# Designing a minibinder against sporulation initiation phosphotransferase F

The surface covered by the binder was a patch of helices and loops on sporulation initiation phosphotransferase F from Pirellulaceae. It offered hydrophobic side chains, an exposed proline and a neighbouring pair of arginines. The binder, 66 residues long, met it with two helices.

Target sequence: MRNSEHPIMLITDDDRAFRETMAEVFARRGFEPILAANGDEAIHVAQGTTVHVALFDFHMPERTGLESISACRSLGINIPYILLTGGLDQAIATQAESVEVFSLLEKPVSIQIVTGVVKDAMASHYPWYEAGR

Starting binder sequence: SEQEKRLEELYRRAISLLREEDKYLELMEESGDPEIRKEAAEEEDFYYKLYADTYKAYKDEKRKAQ

Co-folded model of the target and the binder:
């Protein structure tokens, strides 16, 4: 019996072109993308809508992706979070571990890797999810 | 400014290359023909590498713009 659930993905990045490209990539793969341009928008979306997986860029004005994830977790939004960074160092890696992100990826990252990690996160957290397409 | 235009051009190019990578990734995922999958995987890798190089160039130009 097929599950009628569909995966809803939050994509948070202040870069419009990258954000919209990721939305297209994941929409073609059966996700419903919801876009946020900054951490405050992301938190608002996550409070008002069921989201199954989130992709956050680290470097955003005002509030980093890690600060945004931490805020979401403090609000009880315990979904798998994937963090992207344009500059990975030990401080970022340590912070990512402390907020228990599902995966930390350094830009530039291939579409193959990003889609694989998101599908892995979904399969790991949701019994109804079937990673095929 | 001219520097802002160059940064925008590099970034637009990087995003275009990322979209090309996804096009070939989809072809690889959808094809049942092993030879087409092999060729699509090679193109996907090629466009990813171009994207990565262009992204690095963009970051270098952005650093110089400070």
């Amino acid at each position: 019996m097929r599950n009628s659930e569909h995966p809803i993905m939050l994509i948070t990045d202040d870069d419009r072109a990258f954000r919209e490209t990721m939305a297209e990539v994941f929409a073609r793969r059966g996700f419903e993308p919801i876009l946020a341009a900054n951490g405050d928008e992301a938190i608002h979306v996550a409070q008002g809508t069921t989201v199954h997986v989130a992709l956050f860029d680290f470097h955003m004005p005002e509030r980093t992706g890690l600060e945004s994830i931490s805020a979401c977790r403090s609000l009880g939004i315990n979904i798998p979070y994937i963090l992207l960074t344009g500059g990975l160092d030990q401080a970022i890696a340590t912070q990512a571990e402390s907020v228990e992100v599902f995966s930390l990826l350094e830009k530039p990252v291939s579409i193959q890797i990003v889609t694989g990690v998101v599908k892995d996160a979904m399969a790991s957290h949701y019994p109804w999810y079937e990673a095929g397409r | 400014s001219e520097q802002e235009k160059r940064l925008e051009e590099l970034y637009r190019r990087a995003i275009s290359l990322l979209r090309e990578e996804d096009k070939y990734l989809e072809l690889m995922e959808e094809s049942g023909d092993p030879e087409i999958r092999k060729e699509a995987a090679e193109e996907e890798d090629f466009y990813y590498k171009l994207y990565a190089d262009t992204y690095k160039a963009y970051k270098d130009e952005k650093r110089k713009a400070q």

All structures and binding outcomes here were computed, and none was measured in an assay. Each step made substitutions in the reference, meaning the best binder up to that point, and was compared with it.

## Step 1: L18E, L25A, E44R, K59R

Together, L18E, L25A, E44R and K59R greatly reduced predicted binding. On the binder's first helix, L18 had rested against target F18 and I111, and L25 against I111 and Q112. Glutamate lost F18, and alanine hardly reached the target. On the second helix, the new arginines hydrogen-bonded to target Q112 and the G86 backbone, apparently too little to repay the lost hydrophobic packing.

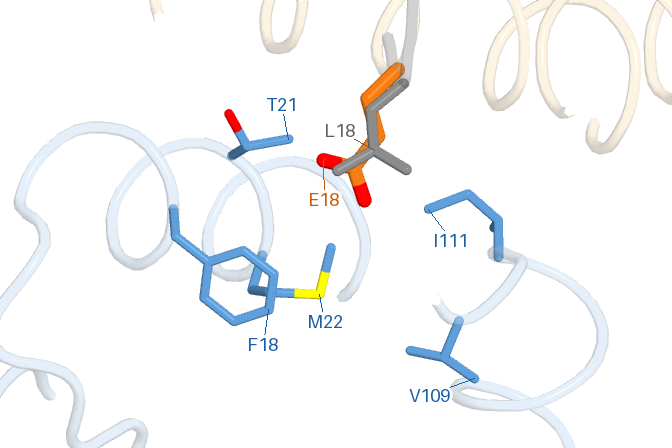
L18E is shown beside target F18, T21 and I111, with the old side chain gray, the new one orange and target residues blue. These views use one predicted model apiece and draw its polar contacts as dashes; the description keeps to bonds found in a majority of the models.

## Step 2: I15Y, D22Y, E26N, Y48V

I15Y, D22Y, E26N and Y48V were predicted to impair binding severely. Binder I15 had covered target A17 and F18, and Y48 the P108–S110 loop. Binder D22 had formed salt bridges with target R28 and R29, and E26 with R28. No reliable pose emerged, so the new contacts were unknown, but removing both acids plausibly hurt.

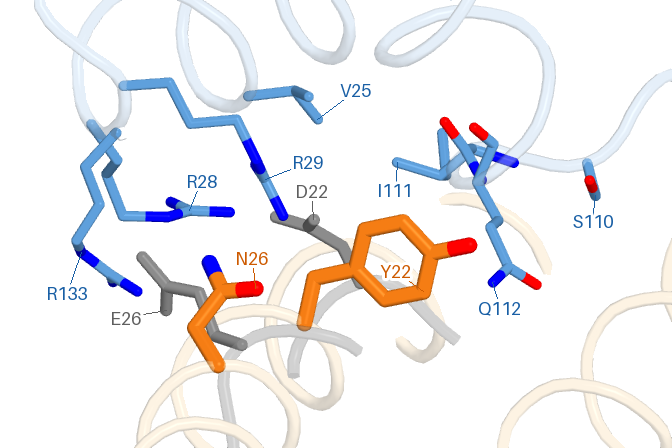
D22Y and E26N appear near target V25, R28 and R29, with the variant overlaid on the earlier pose.

## Step 3: E21V, E29M

With E21V and E29M, predicted binding fell sharply. Binder E21 had lain against target S110 and I111 and hydrogen-bonded to the I111 backbone, while E29 had paired with target R29. Neither hydrophobic side chain could supply those polar interactions, which may explain why the variant could not be placed with confidence.

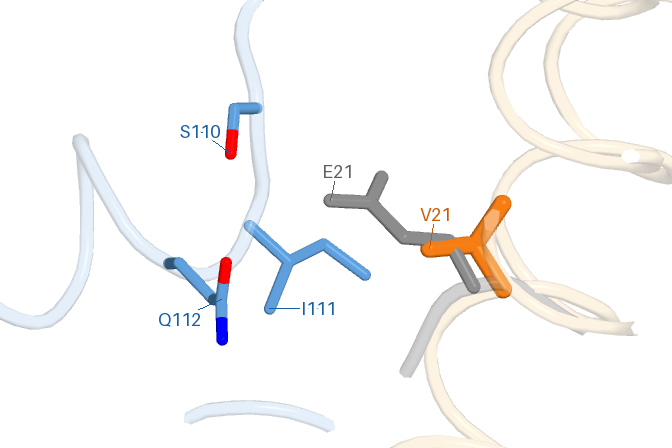
E21V is drawn with target S110, I111 and Q112.

## Step 4: E21I, D22E

The variant carrying E21I and D22E was predicted to bind far more weakly. Its pose was uncertain. D22E preserved the charge facing the target arginines, though on a longer side chain, while isoleucine removed the hydrogen-bond acceptor at binder position 21. Either could have mattered.

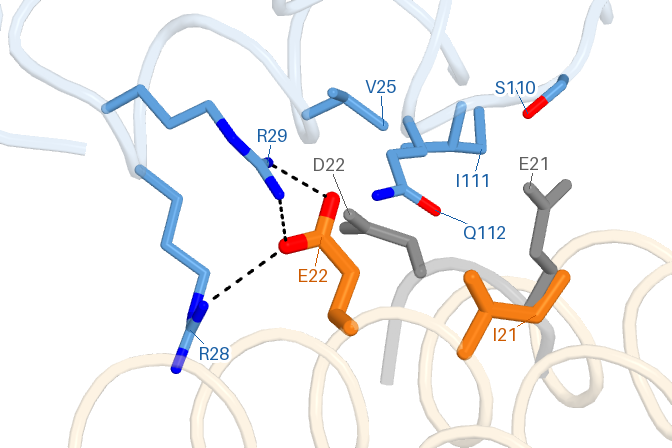
D22E and E21I are shown with target R28, R29, S110 and I111.

## Step 5: E21Q, E26K

Predicted binding was much reduced by E21Q and E26K. Binder Q21 hydrogen-bonded to target S110 instead of the I111 backbone. Binder K26 gave up the salt bridge to target R28 and brought positive charge near both arginines. Repulsion and the lost backbone bond were both plausible causes.

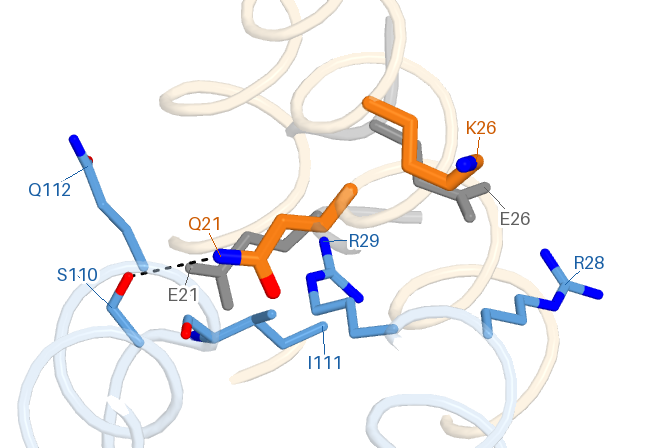
E21Q and E26K appear with target R28, R29, S110 and I111.

## Step 6: E44K, K56Y

E44K and K56Y were predicted to improve binding. Binder E44 had only grazed target S110 and Q112, whereas lysine lay along Q112 and hydrogen-bonded to it. Binder K56 had made no lasting contact, but tyrosine settled against target P108, a natural partner for an aromatic ring. Either or both could have helped, and this variant became the reference.

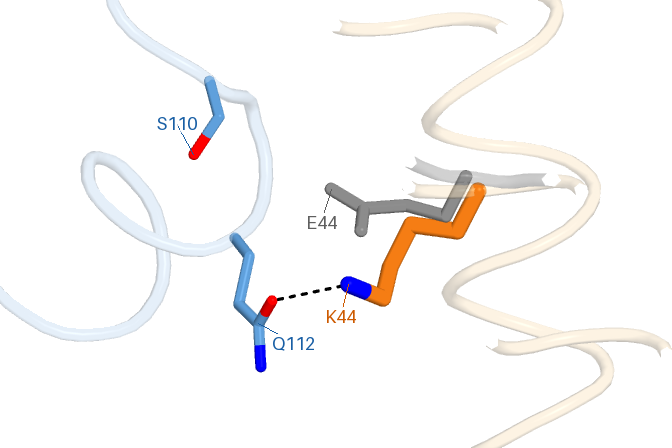
E44K is shown beside target S110 and Q112.

## Step 7: Y11A, E20L, E26D, E30N

Predicted binding improved with Y11A, E20L, E26D and E30N. Binder A11 lost the tyrosine's hydrogen bond to target D15, and D26 touched target R28 without the former salt bridge. Binder position 20 stayed out of contact, and N30 merely brushed target R133. These contacts did not explain the gain. All four substitutions were carried into the new reference.

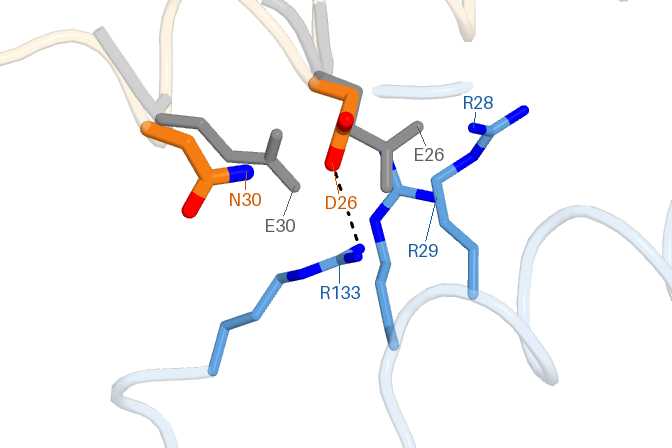
E26D and E30N are drawn with target R28, R29 and R133.

## Step 8: R19L, Y48E

R19L with Y48E reduced predicted binding. Binder L19 traded a salt bridge with target E24 for packing against T21 and E24. Binder E48 hydrogen-bonded to target S110 but lost the tyrosine's contacts with P108 and V109, including its bond to the P108 backbone. Glutamate seemed a poor substitute for a broad ring.

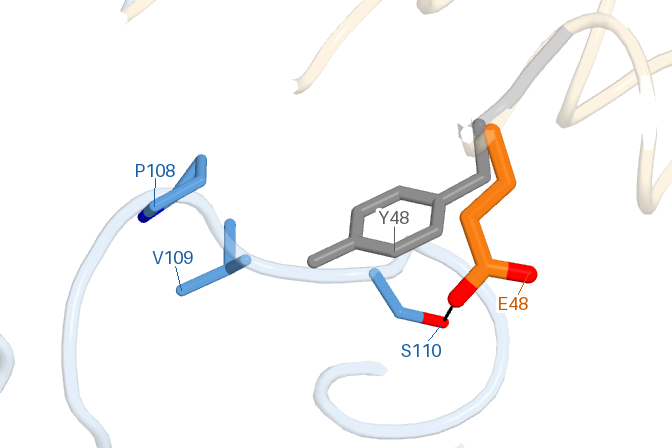
Y48E is shown against target P108, V109 and S110.

## Step 9: R19Y, E21M

R19Y and E21M were predicted to weaken binding drastically. Tyrosine removed the charge paired with target E24. Methionine could not reproduce binder E21's hydrogen bonds, which in this reference reached the backbone of both target I111 and Q112. Without a dependable pose, these explanations remained tentative.

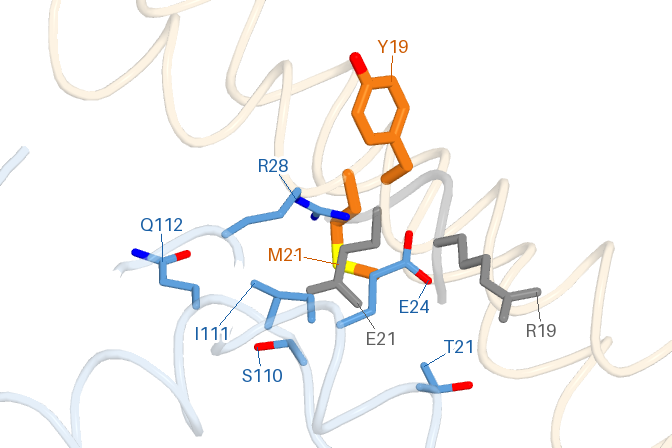
E21M and R19Y appear with target T21, E24, I111 and Q112.

## Step 10: A14L, D26E, N30E, Y56R

The combination of A14L, D26E, N30E and Y56R was predicted to bind more weakly. Binder L14 and E30 made no stable contacts. Binder E26 formed salt bridges with target R28 and R29, but binder E29 lost its own with R29. Arginine at binder position 56 left target P108, suggesting that the tyrosine there had been useful.

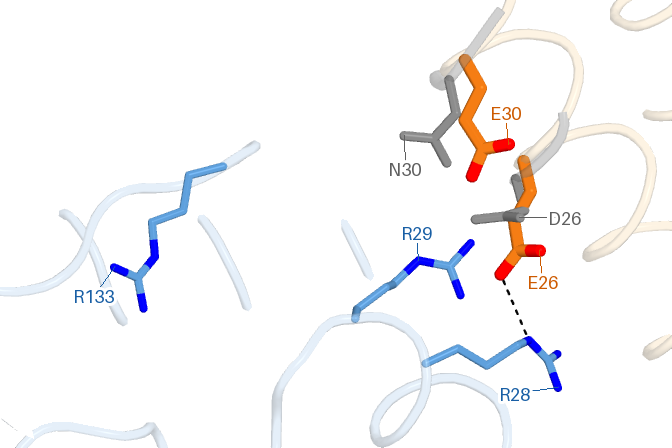
D26E and N30E are shown near target R28, R29 and R133.

## Step 11: L18M, Y48L

Predicted binding declined with L18M and Y48L. Binder M18 kept target F18 but exchanged I111 for T21. Binder L48 retained only target S110 and had no hydroxyl to offer the P108 backbone. Hydrophobic character alone appeared insufficient for this pair of positions.

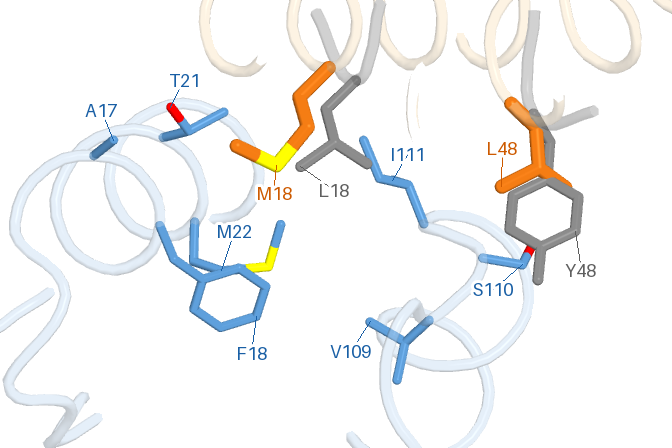
L18M and Y48L are drawn with target F18, T21, S110 and I111.

## Step 12: L18Q, D22G, Y48F, Y55F

A large loss of predicted binding followed L18Q, D22G, Y48F and Y55F. Both phenylalanines preserved their packing on the target's loop, although binder F48 lacked the backbone hydrogen bond. Binder Q18 lost target F18. Glycine, which also tends to destabilize helices, removed binder D22's contact with target V25 and its salt bridges. Binder D26 took over both arginines, apparently without making up the losses.

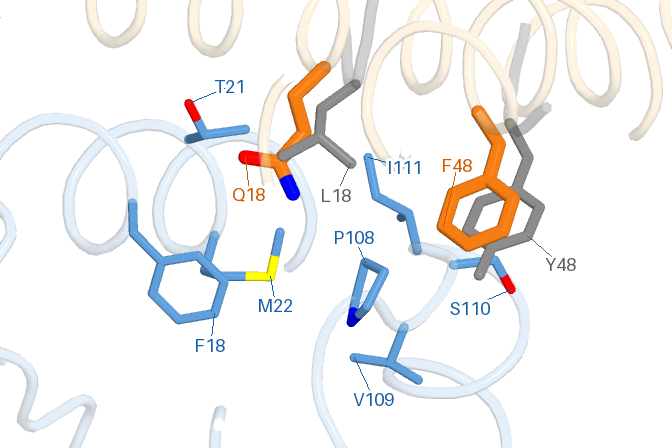
L18Q and Y48F appear with target F18, T21, P108 and I111.

## Step 13: E21F, L25H, D26K, Y48W

E21F, L25H, D26K and Y48W were predicted to impair binding heavily. No trustworthy pose was found. Bulkier rings at binder positions 21 and 48 may have crowded the target's P108–Q112 stretch. Histidine also replaced a leucine touching target I111, and lysine put a like charge near target R28.

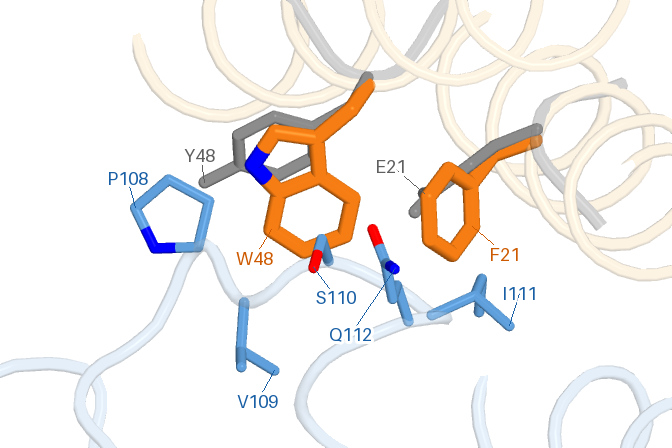
Y48W and E21F are shown along target P108–Q112, with the variant superimposed on the earlier pose.

## Step 14: L18T, N30P

For L18T and N30P, predicted binding was reduced. Binder T18 touched target T21 and I111 but not F18, while binder E29 switched its salt bridge from target R29 to R133. Binder P30 made no persistent contact and may have disturbed the helix. Like the other replacements at binder position 18, threonine failed to span F18 and I111.

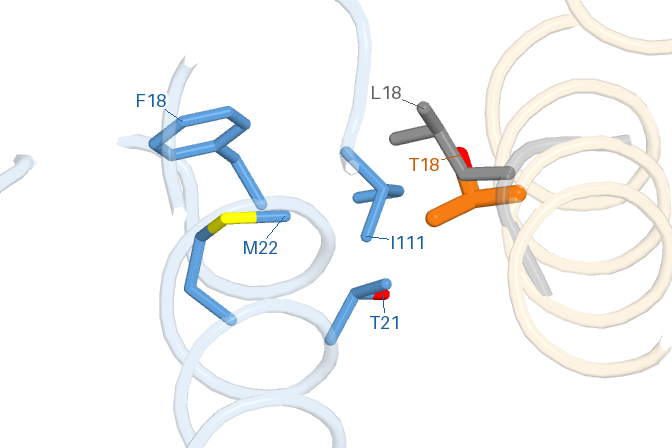
L18T is drawn among target F18, T21, M22 and I111.

## Step 15: E21V, D22I

The E21V and D22I variant was predicted to bind much more weakly. Its placement was unreliable. Although the original acids lay against target I111, their carboxylates had also engaged the target's backbone and arginines. Branched hydrocarbons could do neither, a likely source of the loss.

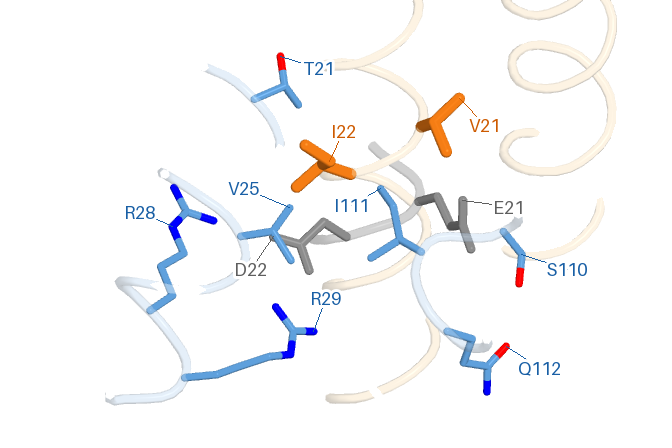
D22I and E21V appear with target V25, R28, R29 and I111.

## Step 16: I15V, K44R, Y48L, A52I

I15V, K44R, Y48L and A52I lowered predicted binding. The shorter binder V15 lost target F18, and R44 kept the hydrogen bond to target Q112 without the packing. Binder L48 again reached only target S110, while I52 touched P108 just as alanine had. Thinner packing overall was the probable cost.

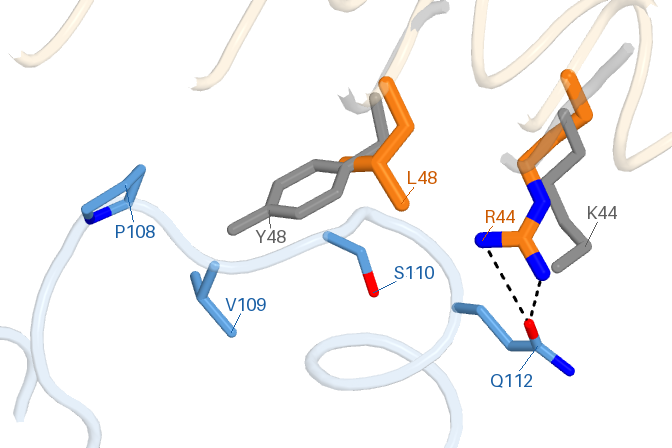
Y48L and K44R are shown with target P108, S110 and Q112.

## Step 17: D26E, Y48N

D26E and Y48N were predicted to impair binding. Binder E26 gained a salt bridge to target R28, but N48 lost target P108 and V109, keeping only S110. That retreat from the loop was the likelier cause.

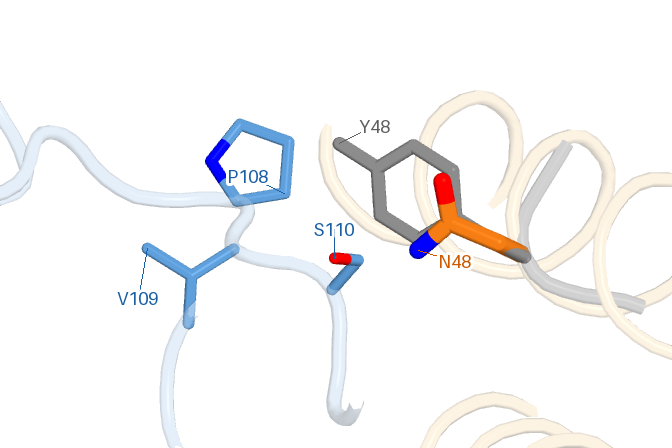
Y48N is drawn beside target P108, V109 and S110.

## Step 18: I15M, D26E

I15M and D26E left predicted binding essentially unchanged. Binder M15 kept target A17 and F18 and added T21. Binder E26 paired with target R28 and R29, while binder E29 lost its bridge to R29, suggesting that the acids shared partners. The reference was retained.

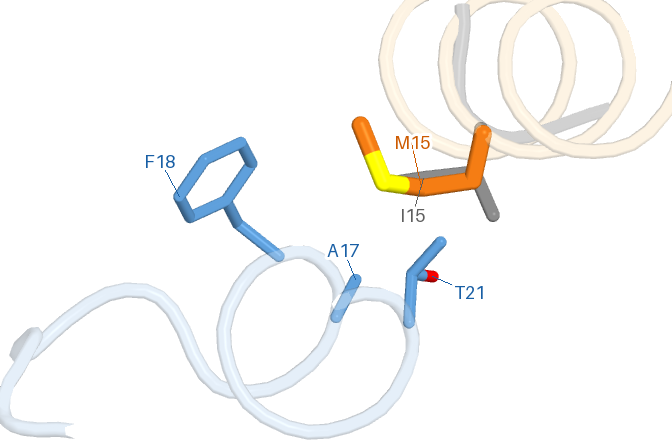
I15M is shown with target A17, F18 and T21.

## The final design

The best design came from step 7 and carried Y11A, E20L, E26D, E30N, E44K and K56Y. It was predicted to bind far more tightly than the starting binder, with a confidently modelled interface.

Final binder sequence: SEQEKRLEELARRAISLLRLEDKYLDLMENSGDPEIRKEAAEEKDFYYKLYADTYYAYKDEKRKAQ

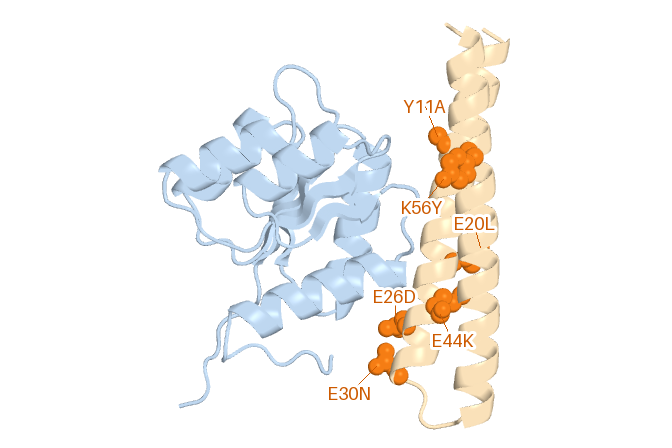
The final complex is shown with the target pale blue, the binder pale orange and the substituted side chains as orange spheres.

## What this target wants from a binder

Because substitutions always came in groups, preferences at single positions remained inferences. On the binder's first helix, the predictions favored hydrophobic side chains around target F18 and I111: isoleucine or perhaps methionine at 15, and leucine at 18 and 25. They favored E21 against the target's I111–Q112 backbone and R19 opposite target E24. Binder D22, supported by acids at 26 and 29, suited target R28 and R29.

On the second helix, the predictions favored binder K44 against target Q112, and Y48, whose ring covered the target's loop while hydrogen-bonding to its backbone. Binder Y51, A52, Y55 and Y56 completed the packing around target P108.

The variants predicted to bind more weakly pointed to what to avoid: replacing binder L18, E21, D22 or Y48, placing lysine near the target's arginine pair, and giving up hydrophobic packing for extra polar contacts.